Biochemist: A lone phenylalanine is the only aromatic residue in this site on our target, the Legionella UPF0178 protein NCTC12388_02239.

The target sequence is MKIWIDGDACPKVIKQILFRAAMKRHILVIIVANHLATIPPSPFIKRVKVESGFDGADKYILAQVQSQDLVITADIILADQIITKQAFALNPRGIFYSANNMKQILSMRHLNESLRESGLIRGGLDTLSSKEIQSFSNHLDRIITQLHP

The starting minibinder, 70 residues long, is SLLEEIARELFEFFATEEGSQYFLEHGDEIADEAFEALGVEKGTEAGWAVPMTILDAFMDAIKELDRRNQ

Structure prediction before any mutation:
């Protein structure tokens, strides 16, 4: 199995958790971004720079991902495509994507966009909570244990 | 070592609601202070031990904080 990081929207602490996992568990982690990412020196951590602009990282990951790979992304459209390829998708905030929850997640995204456009809720990225980081780490550990024993 | 002492003190601080939130908002500042105190340059192999050790202390602390709230 490999882990793909959508590096343009991944929080620093989540990247550090993934780099730690790569080095400790000997799992190939590939960060894909529109810039040259700063990474630790490790044979298990690779970087790919894609062209700036729309969806470059998403397109690269989708073209390269294999079944049973894990993709770290906040992009629910990408996550849906990844699950269709029988790979796994995990949100940096600790939400594990599945075929069972995709409809609900997509509906909530549409509602939240409408509320932000009307000014009823604050848009943008909130700082990650300790509970979200713990959820991410727990899901990551479970997936790695299942697929990379 | 000095890094291990820093990590132990950070663990105690991070194992509070205020301390864990401070890491989330100001983790780069904590790392910068540790680099300065240790005299270790960023981007080197030795330098990467600093943020990874601080992260370990944080992860252990939020597990402990969660245990205390059960």
């Amino acid at each position: 199995m490999k882990i793909w990081i959508d590096g343009d929207a991944c929080p620093k602490v989540i990247k550090q958790i993934l780099f730690r996992a790569a080095m400790k568990r000997h799992i190939l982690v590939i960060i894909v971004a529109n810039h040259l990412a700063t990474i630790p020196p490790s044979p298990f951590i690779k970087r790919v720079k894609v062209e700036s602009g729309f969806d470059g990282a998403d397109k690269y990951i989708l073209a390269q991902v294999q079944s049973q790979d894990l993709v770290i992304t906040a992009d629910i459209i990408l996550a849906d495509q990844i699950i269709t390829k029988q790979a796994f998708a995990l949100n940096p905030r600790g939400i594990f994507y599945s075929a069972n929850n995709m409809k609900q997640i997509l509906s909530m995204r549409h509602l939240n966009e409408s509320l932000r456009e009307s000014g009823l809720i604050r848009g943008g990225l909130d700082t990650l909570s300790s509970k979200e980081i713990q959820s991410f780490s727990n899901h990551l550990d479970r997936i790695i244990t299942q697929l990379h024993p | 070592s000095l890094l291990e002492e820093i990590a132990r003190e950070l663990f105690e601080f991070f194992a509070t609601e205020e301390g864990s939130q401070y890491f989330l908002e100001h983790g780069d500042e904590i790392a910068d202070e540790a680099f300065e105190a240790l005299g270790v340059e960023k981007g080197t192999e030795a330098g990467w031990a600093v943020p990874m050790t601080i992260l370990d202390a944080f992860m252990d602390a939020i597990k402990e904080l969660d245990r205390r709230n059960q």

Structural biologist: None of these binders has been made or assayed, so every structure and binding effect is a prediction. Each variant is compared with the reference, the best design so far.

Biochemist: What is your best estimate: does K63R strengthen, weaken or preserve binding?

Structural biologist: It weakens binding, by this estimate. Lys63, on the binder's third helix, only grazes target Gln134. Arginine keeps the charge, yet the variant has no reliable placement on the target. So marginal a contact doesn't explain the loss.

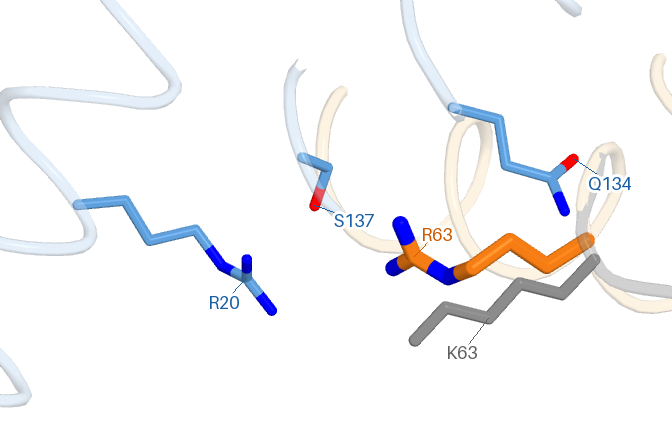
K63R is overlaid on the reference pose, with the old side chain gray, the new one orange, and target Arg20, Gln134 and Ser137 blue. These views use one predicted model apiece and draw its polar contacts as dashes; a bond that most other predictions lack is treated as absent in the text.

Biochemist: Does W48F+D66H reduce the binder's affinity?

Structural biologist: Yes, it reduces predicted affinity. On helix 3, binder Trp48 lies against the target loop from Thr38 to Pro41, and binder Asp66 hydrogen-bonds to target Gln134. Phenylalanine may cover that loop less well, but the new pose is uncertain and either mutation could be responsible.

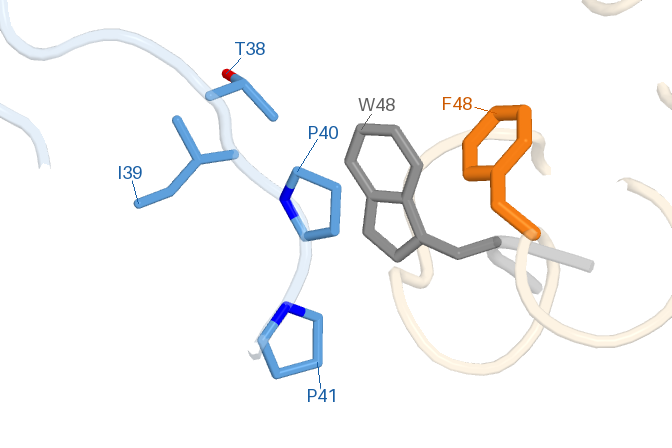
W48F is overlaid on the reference pose beside target Thr38, Ile39, Pro40 and Pro41.

Biochemist: Tell me whether L24R affects binding.

Structural biologist: It seems to: predicted binding weakens. Leu24, on the binder's second helix, rests against target Ser129 and Ile133. Arginine's contacts can't be assigned, but a long, charged side chain plausibly suits that isoleucine less well than leucine does.

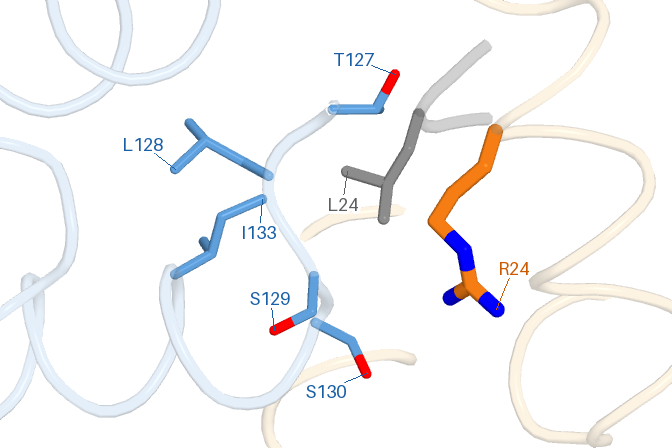
L24R is superimposed on the reference pose near target Leu128, Ser129, Ser130 and Ile133.

Biochemist: Would you keep the W48T+D56W variant or drop it?

Structural biologist: Drop it; binding is expected to suffer. Threonine offers the target loop much less surface than binder Trp48, and replacing binder Asp56 on helix 3 removes a salt bridge to target Arg20. Either loss could matter, and no dependable pose emerges.

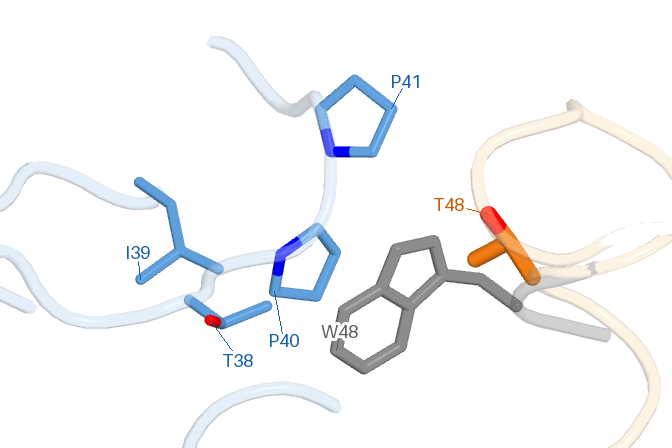
W48T is laid onto the reference pose beside target Thr38 through Pro41.

Biochemist: If we make M52H, do we lose affinity?

Structural biologist: Yes, computed affinity falls. Binder Met52, on helix 3, nestles against target Arg20 and Met23. The variant's placement is unclear, but a flexible, nonpolar chain probably fits there better than a polar ring.

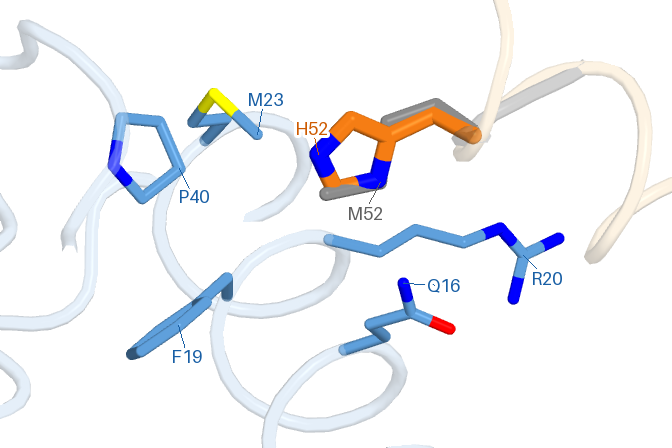
M52H is overlaid on the reference pose near target Gln16, Phe19, Arg20 and Met23.

Biochemist: Does A15K weaken the interaction?

Structural biologist: Yes, it weakens the modelled interaction. Binder Ala15 sits on helix 1 with no lasting target contact, and the lysine variant can't be placed reliably, so contacts offer no explanation. The starting design remains the reference.

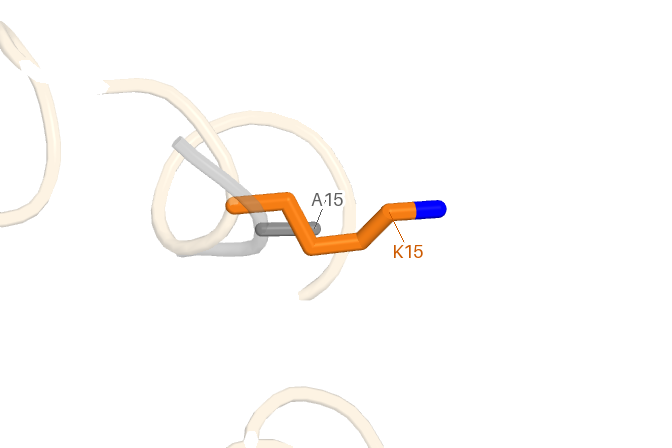
A15K is laid onto the reference pose, with no target residue near enough to draw.

Biochemist: Could you estimate whether G27Q+G43D strengthens, weakens or preserves binding?

Structural biologist: It strengthens binding greatly, by this prediction. Neither binder glycine makes a steady contact. Now Gln27, on helix 2, hydrogen-bonds to target Gln16, while Asp43, in a binder loop, touches and hydrogen-bonds to target Thr38. Both seem to reach polar partners that glycine cannot, though I can't divide the credit. This becomes the reference.

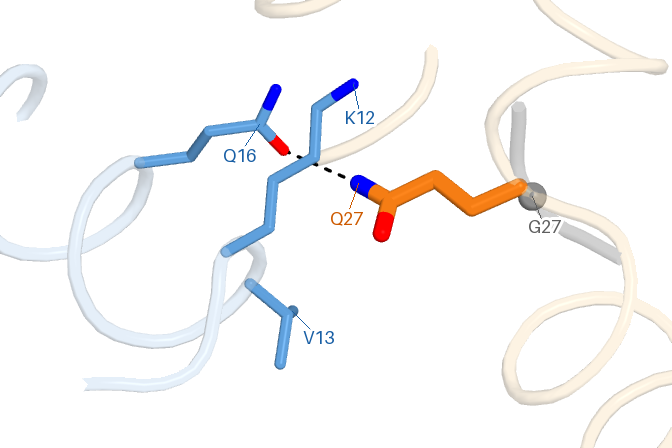
G27Q is shown with target Lys12, Val13 and Gln16.

Biochemist: Does F23Y+K63R reduce affinity?

Structural biologist: No, it raises predicted affinity, and both mutations carry forward. On helix 2, binder Phe23 brushes target Val13, and tyrosine also brushes Gln16. Binder Arg63 lightly touches target Ser137 as well as Gln134, and binder Gln27 now settles against target Val13. K63R alone fares worse in the starting design, so the tyrosine or the changed background may make the difference.

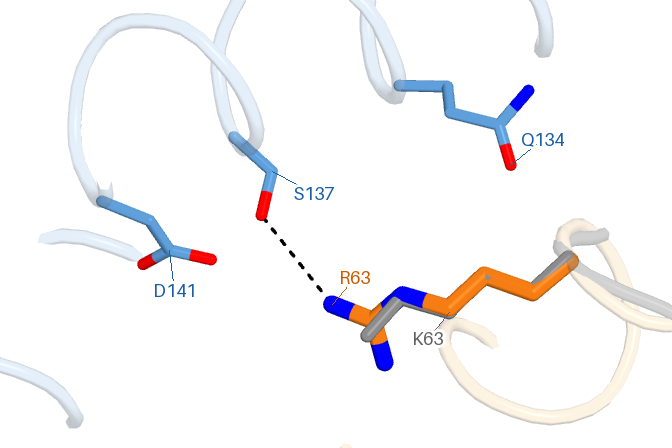
K63R is shown with target Gln134, Ser137 and Asp141.

Biochemist: Tell me whether D43G+W48Y changes how the binder binds.

Structural biologist: It seems to: modelled binding weakens sharply. Glycine gives up binder Asp43's hydrogen bond to target Thr38, while tyrosine offers the same target loop a smaller ring than Trp48. The pair may loosen the hold on that loop, though the resulting pose is unresolved.

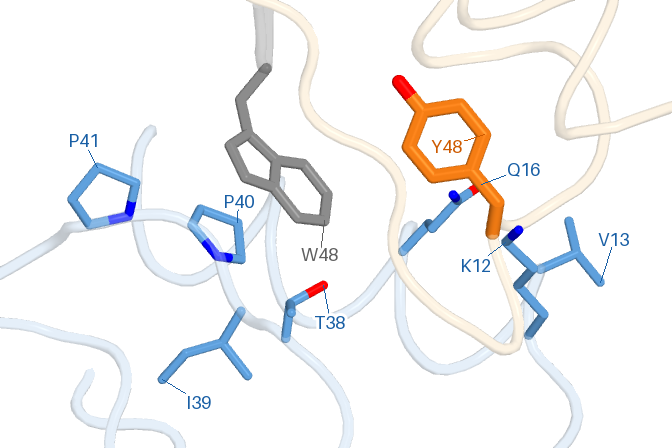
W48Y is overlaid on the reference pose, with target residues including Thr38, Ile39, Pro40 and Pro41.

Biochemist: Would you keep E45D+L55E or drop it?

Structural biologist: Drop it; predicted binding suffers badly. On the binder's third helix, Glu45 leans on target Pro41, and Leu55 on target Gln16 and Ile17. One mutation shortens a side chain and the other could put a charge beside an isoleucine. This variant has no trustworthy pose and doesn't separate the two.

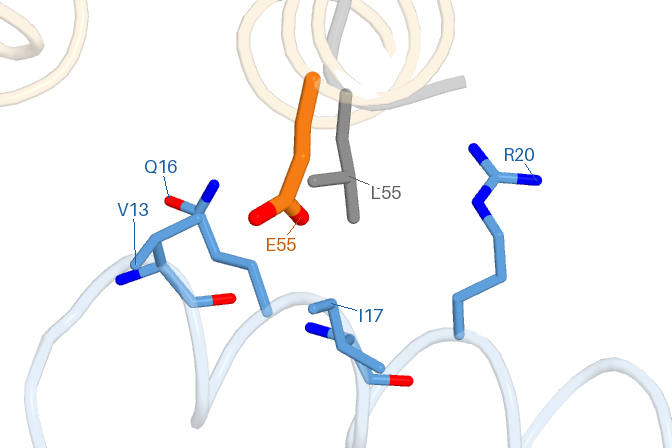
L55E is shown with target Val13, Gln16, Ile17 and Arg20.

Biochemist: If we make E45D alone, do we lose affinity?

Structural biologist: Yes, computed affinity falls steeply, so the previous loss needn't come from L55E. Aspartate keeps binder Glu45's charge but is one carbon shorter and less suited to a helix. It might miss target Pro41 or unsettle helix 3, but without a clear pose that is conjecture.

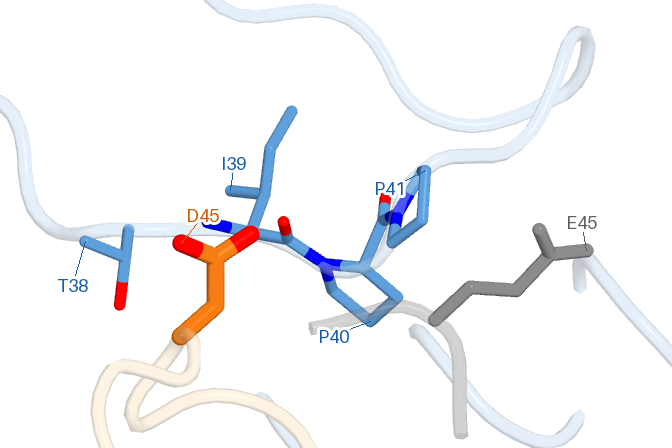
E45D is superimposed on the reference pose near target Thr38 through Pro41.

Biochemist: Does D43W+R63K weaken the interaction?

Structural biologist: Yes, it is predicted to weaken it greatly. Bulky tryptophan replaces the binder aspartate that hydrogen-bonds to target Thr38, and lysine replaces an arginine that only skims target Gln134 and Ser137. I suspect the lost hydrogen bond, but neither mutation is isolated and the new contacts are unknown.

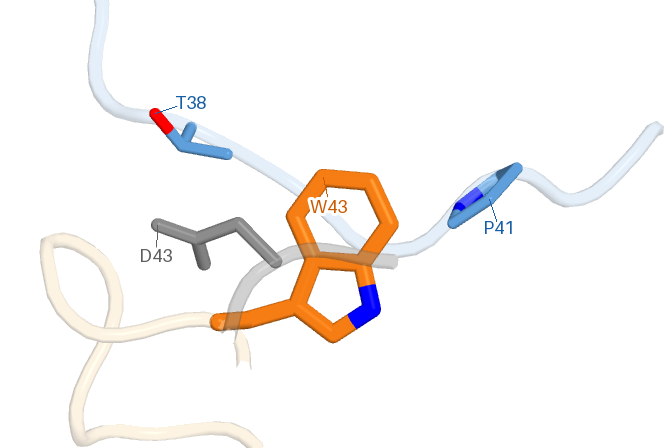
D43W is shown with target Thr38 and Pro41.

Biochemist: What is your estimate for S20D+D66K: stronger, weaker or preserved binding?

Structural biologist: Much weaker, by this estimate. In the reference, Ser20 on the binder's second helix just reaches target Ser130, and binder Asp66 only grazes target Gln134. Both mutations change charge and the variant finds no convincing pose, but such faint contacts don't account for so large a loss.

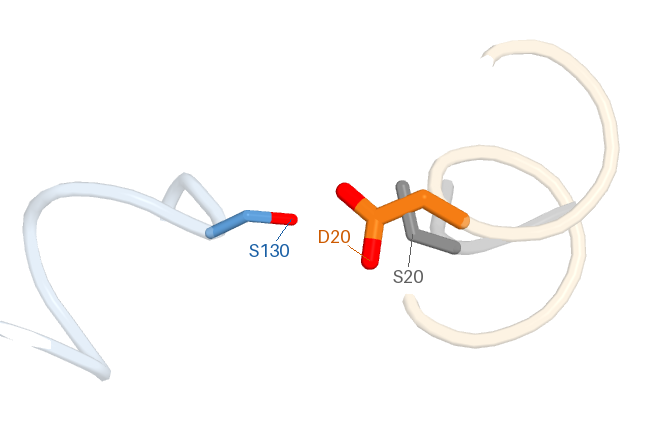
S20D is laid onto the reference pose beside target Ser130.

Biochemist: Does L55Q+F58I reduce affinity?

Structural biologist: Yes, it reduces expected affinity substantially. On helix 3, binder Leu55 meets target Gln16 and Ile17, and binder Phe58 meets target Ile133. Making one polar and taking the ring from the other may thin the nonpolar interface. The pose is uncertain, and I can't blame either alone.

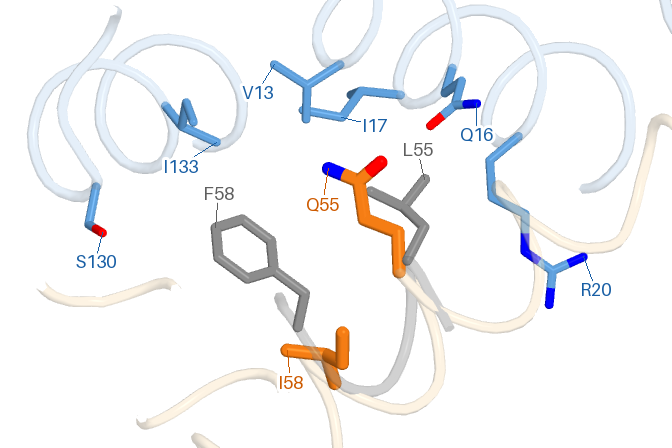
L55Q+F58I is overlaid on the reference pose near target Val13, Gln16, Ile17 and Ile133.

Biochemist: Tell me whether S20T+E45M affects binding.

Structural biologist: It seems to: predicted binding weakens a great deal. Threonine adds a branch near target Ser130, and methionine removes the binder's charge near target Pro41. No reliable pose results. Position 45 may need both glutamate's length and its charge, but S20T clouds that inference.

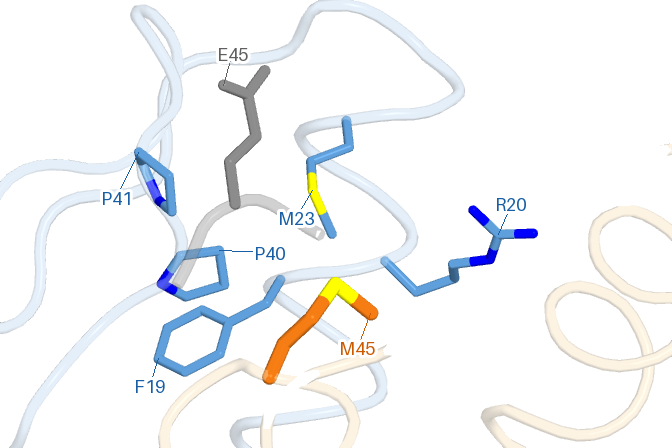
E45M is superimposed on the reference pose near target Phe19, Met23, Pro40 and Pro41.

Biochemist: Would you keep P51E or drop it?

Structural biologist: Keep it; modelled binding improves, making this the reference. Binder Pro51 hardly touches target Gln16, whereas glutamate hydrogen-bonds to it and forms a salt bridge with target Lys12. Removing proline may also steady helix 3. Binder Gln27 gains contact with target Lys12, and binder Trp48 with target Phe19. Binder Glu45 stops packing against target Pro41, so that contact appears dispensable here.

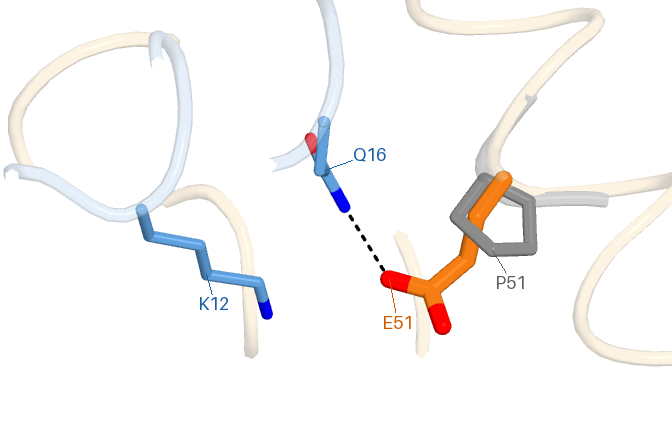
P51E is shown with target Lys12 and Gln16.

Biochemist: If we make L2K+D66H, do we lose affinity?

Structural biologist: No, we are predicted to gain it, and both mutations carry forward. Binder position 2, on helix 1, has no steady target contact before or after. Binder Asp66 rests against target Gln134, while histidine hydrogen-bonds to target Ser130 and Gln134 and lies against both and Lys131. That makes its polar ring the likelier contributor, although D66H is never tried alone and its earlier pairing with W48F loses ground.

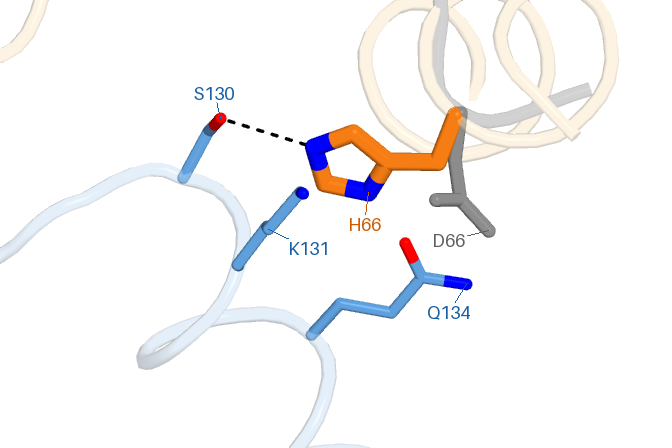
D66H is shown with target Ser130, Lys131 and Gln134.

Biochemist: Does L55S weaken the interaction?

Structural biologist: No, the computed interaction is essentially unaffected, and the reference keeps Leu55. Serine gives up leucine's packing against target Gln16 and Ile17, merely brushing Gln16. Meanwhile binder Tyr23 hydrogen-bonds to target Gln16, and binder Trp48 and Phe58 pick up target Thr38 and Val13, respectively. Those gains may compensate.

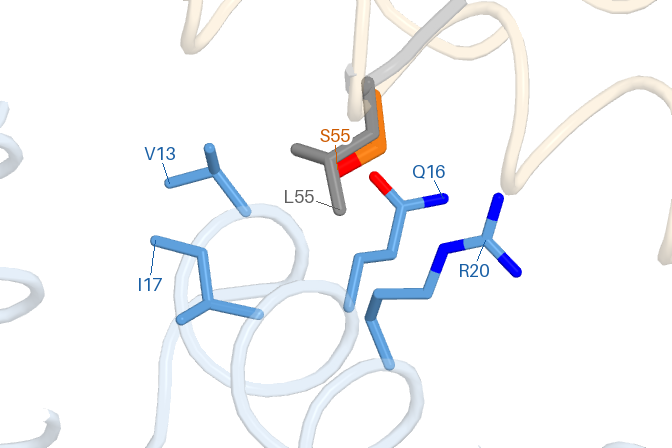
L55S is shown with target Val13, Gln16, Ile17 and Arg20.

Biochemist: By your best estimate, does D28P+I62P strengthen, weaken or preserve binding?

Structural biologist: It weakens binding severely, by this prediction. Binder Asp28's salt bridge to target Lys12 disappears. Binder Ile62 fits against target Ser130, Ile133 and Gln134, whereas proline only grazes Gln134. Binder Leu24 and Gln27 also lose target Val13, and binder His66 loses its hydrogen bond to target Ser130, suggesting that the prolines distort helices 2 and 3. Binder Leu55 gains packing with target Arg20, and binder Asp56 a salt bridge with target Lys24, apparently too little to compensate.

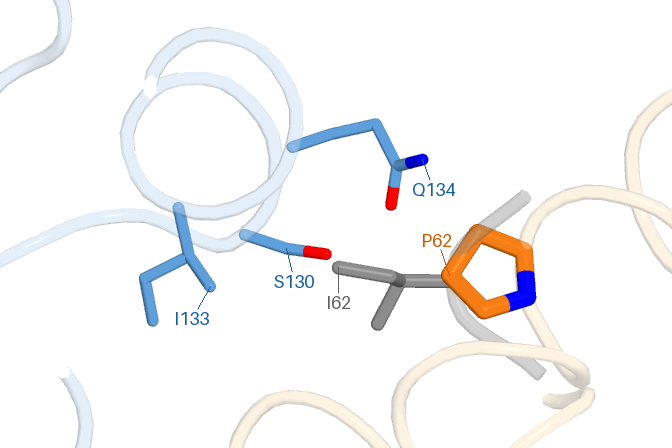
I62P is shown with target Ser130, Ile133 and Gln134.

Biochemist: Which design comes out best overall?

Structural biologist: The one carrying L2K+F23Y+G27Q+G43D+P51E+K63R+D66H. It is predicted to bind far better than the start, with a confidently modelled interface.

Its sequence is SKLEEIARELFEFFATEEGSQYYLEHQDEIADEAFEALGVEKDTEAGWAVEMTILDAFMDAIRELHRRNQ

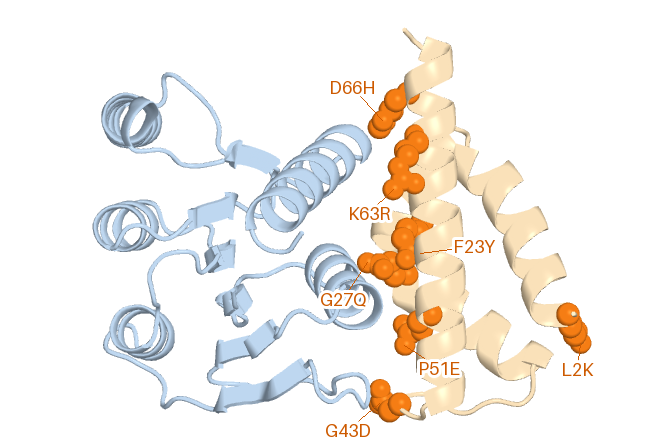
The whole final complex shows the target in pale blue and the binder in pale orange, with side chains that differ from the start as orange spheres.

Biochemist: So what does this target want from a binder?

Structural biologist: The predictions favor a nonpolar center ringed by polar partners. Binder Leu24, Phe58, Met59 and Ile62 gather around target Ile133, with Leu24 also reaching target Val13, and Met59 target Ile17. Binder Trp48 lays a large ring against target Phe19, Ile39 and Pro40, and flexible binder Met52 fits against target Arg20 and Met23.

Around them, the favored binder has acids at 28 and 51 for target Lys12, and at 56 for target Arg20. Its Gln27 and Glu51 hydrogen-bond to target Gln16, its Asp43 to target Thr38, and its His66 to target Ser130 and Gln134. Among the improvements, only Glu51 is established by a single mutation.

Binder position 55 tolerates serine, but the predictions argue against lysine at 15, arginine at 24, aspartate at 45 and histidine at 52. On the weaker evidence of paired mutations, they also discourage shrinking Trp48, replacing Asp43 and putting prolines into the helices that face the target.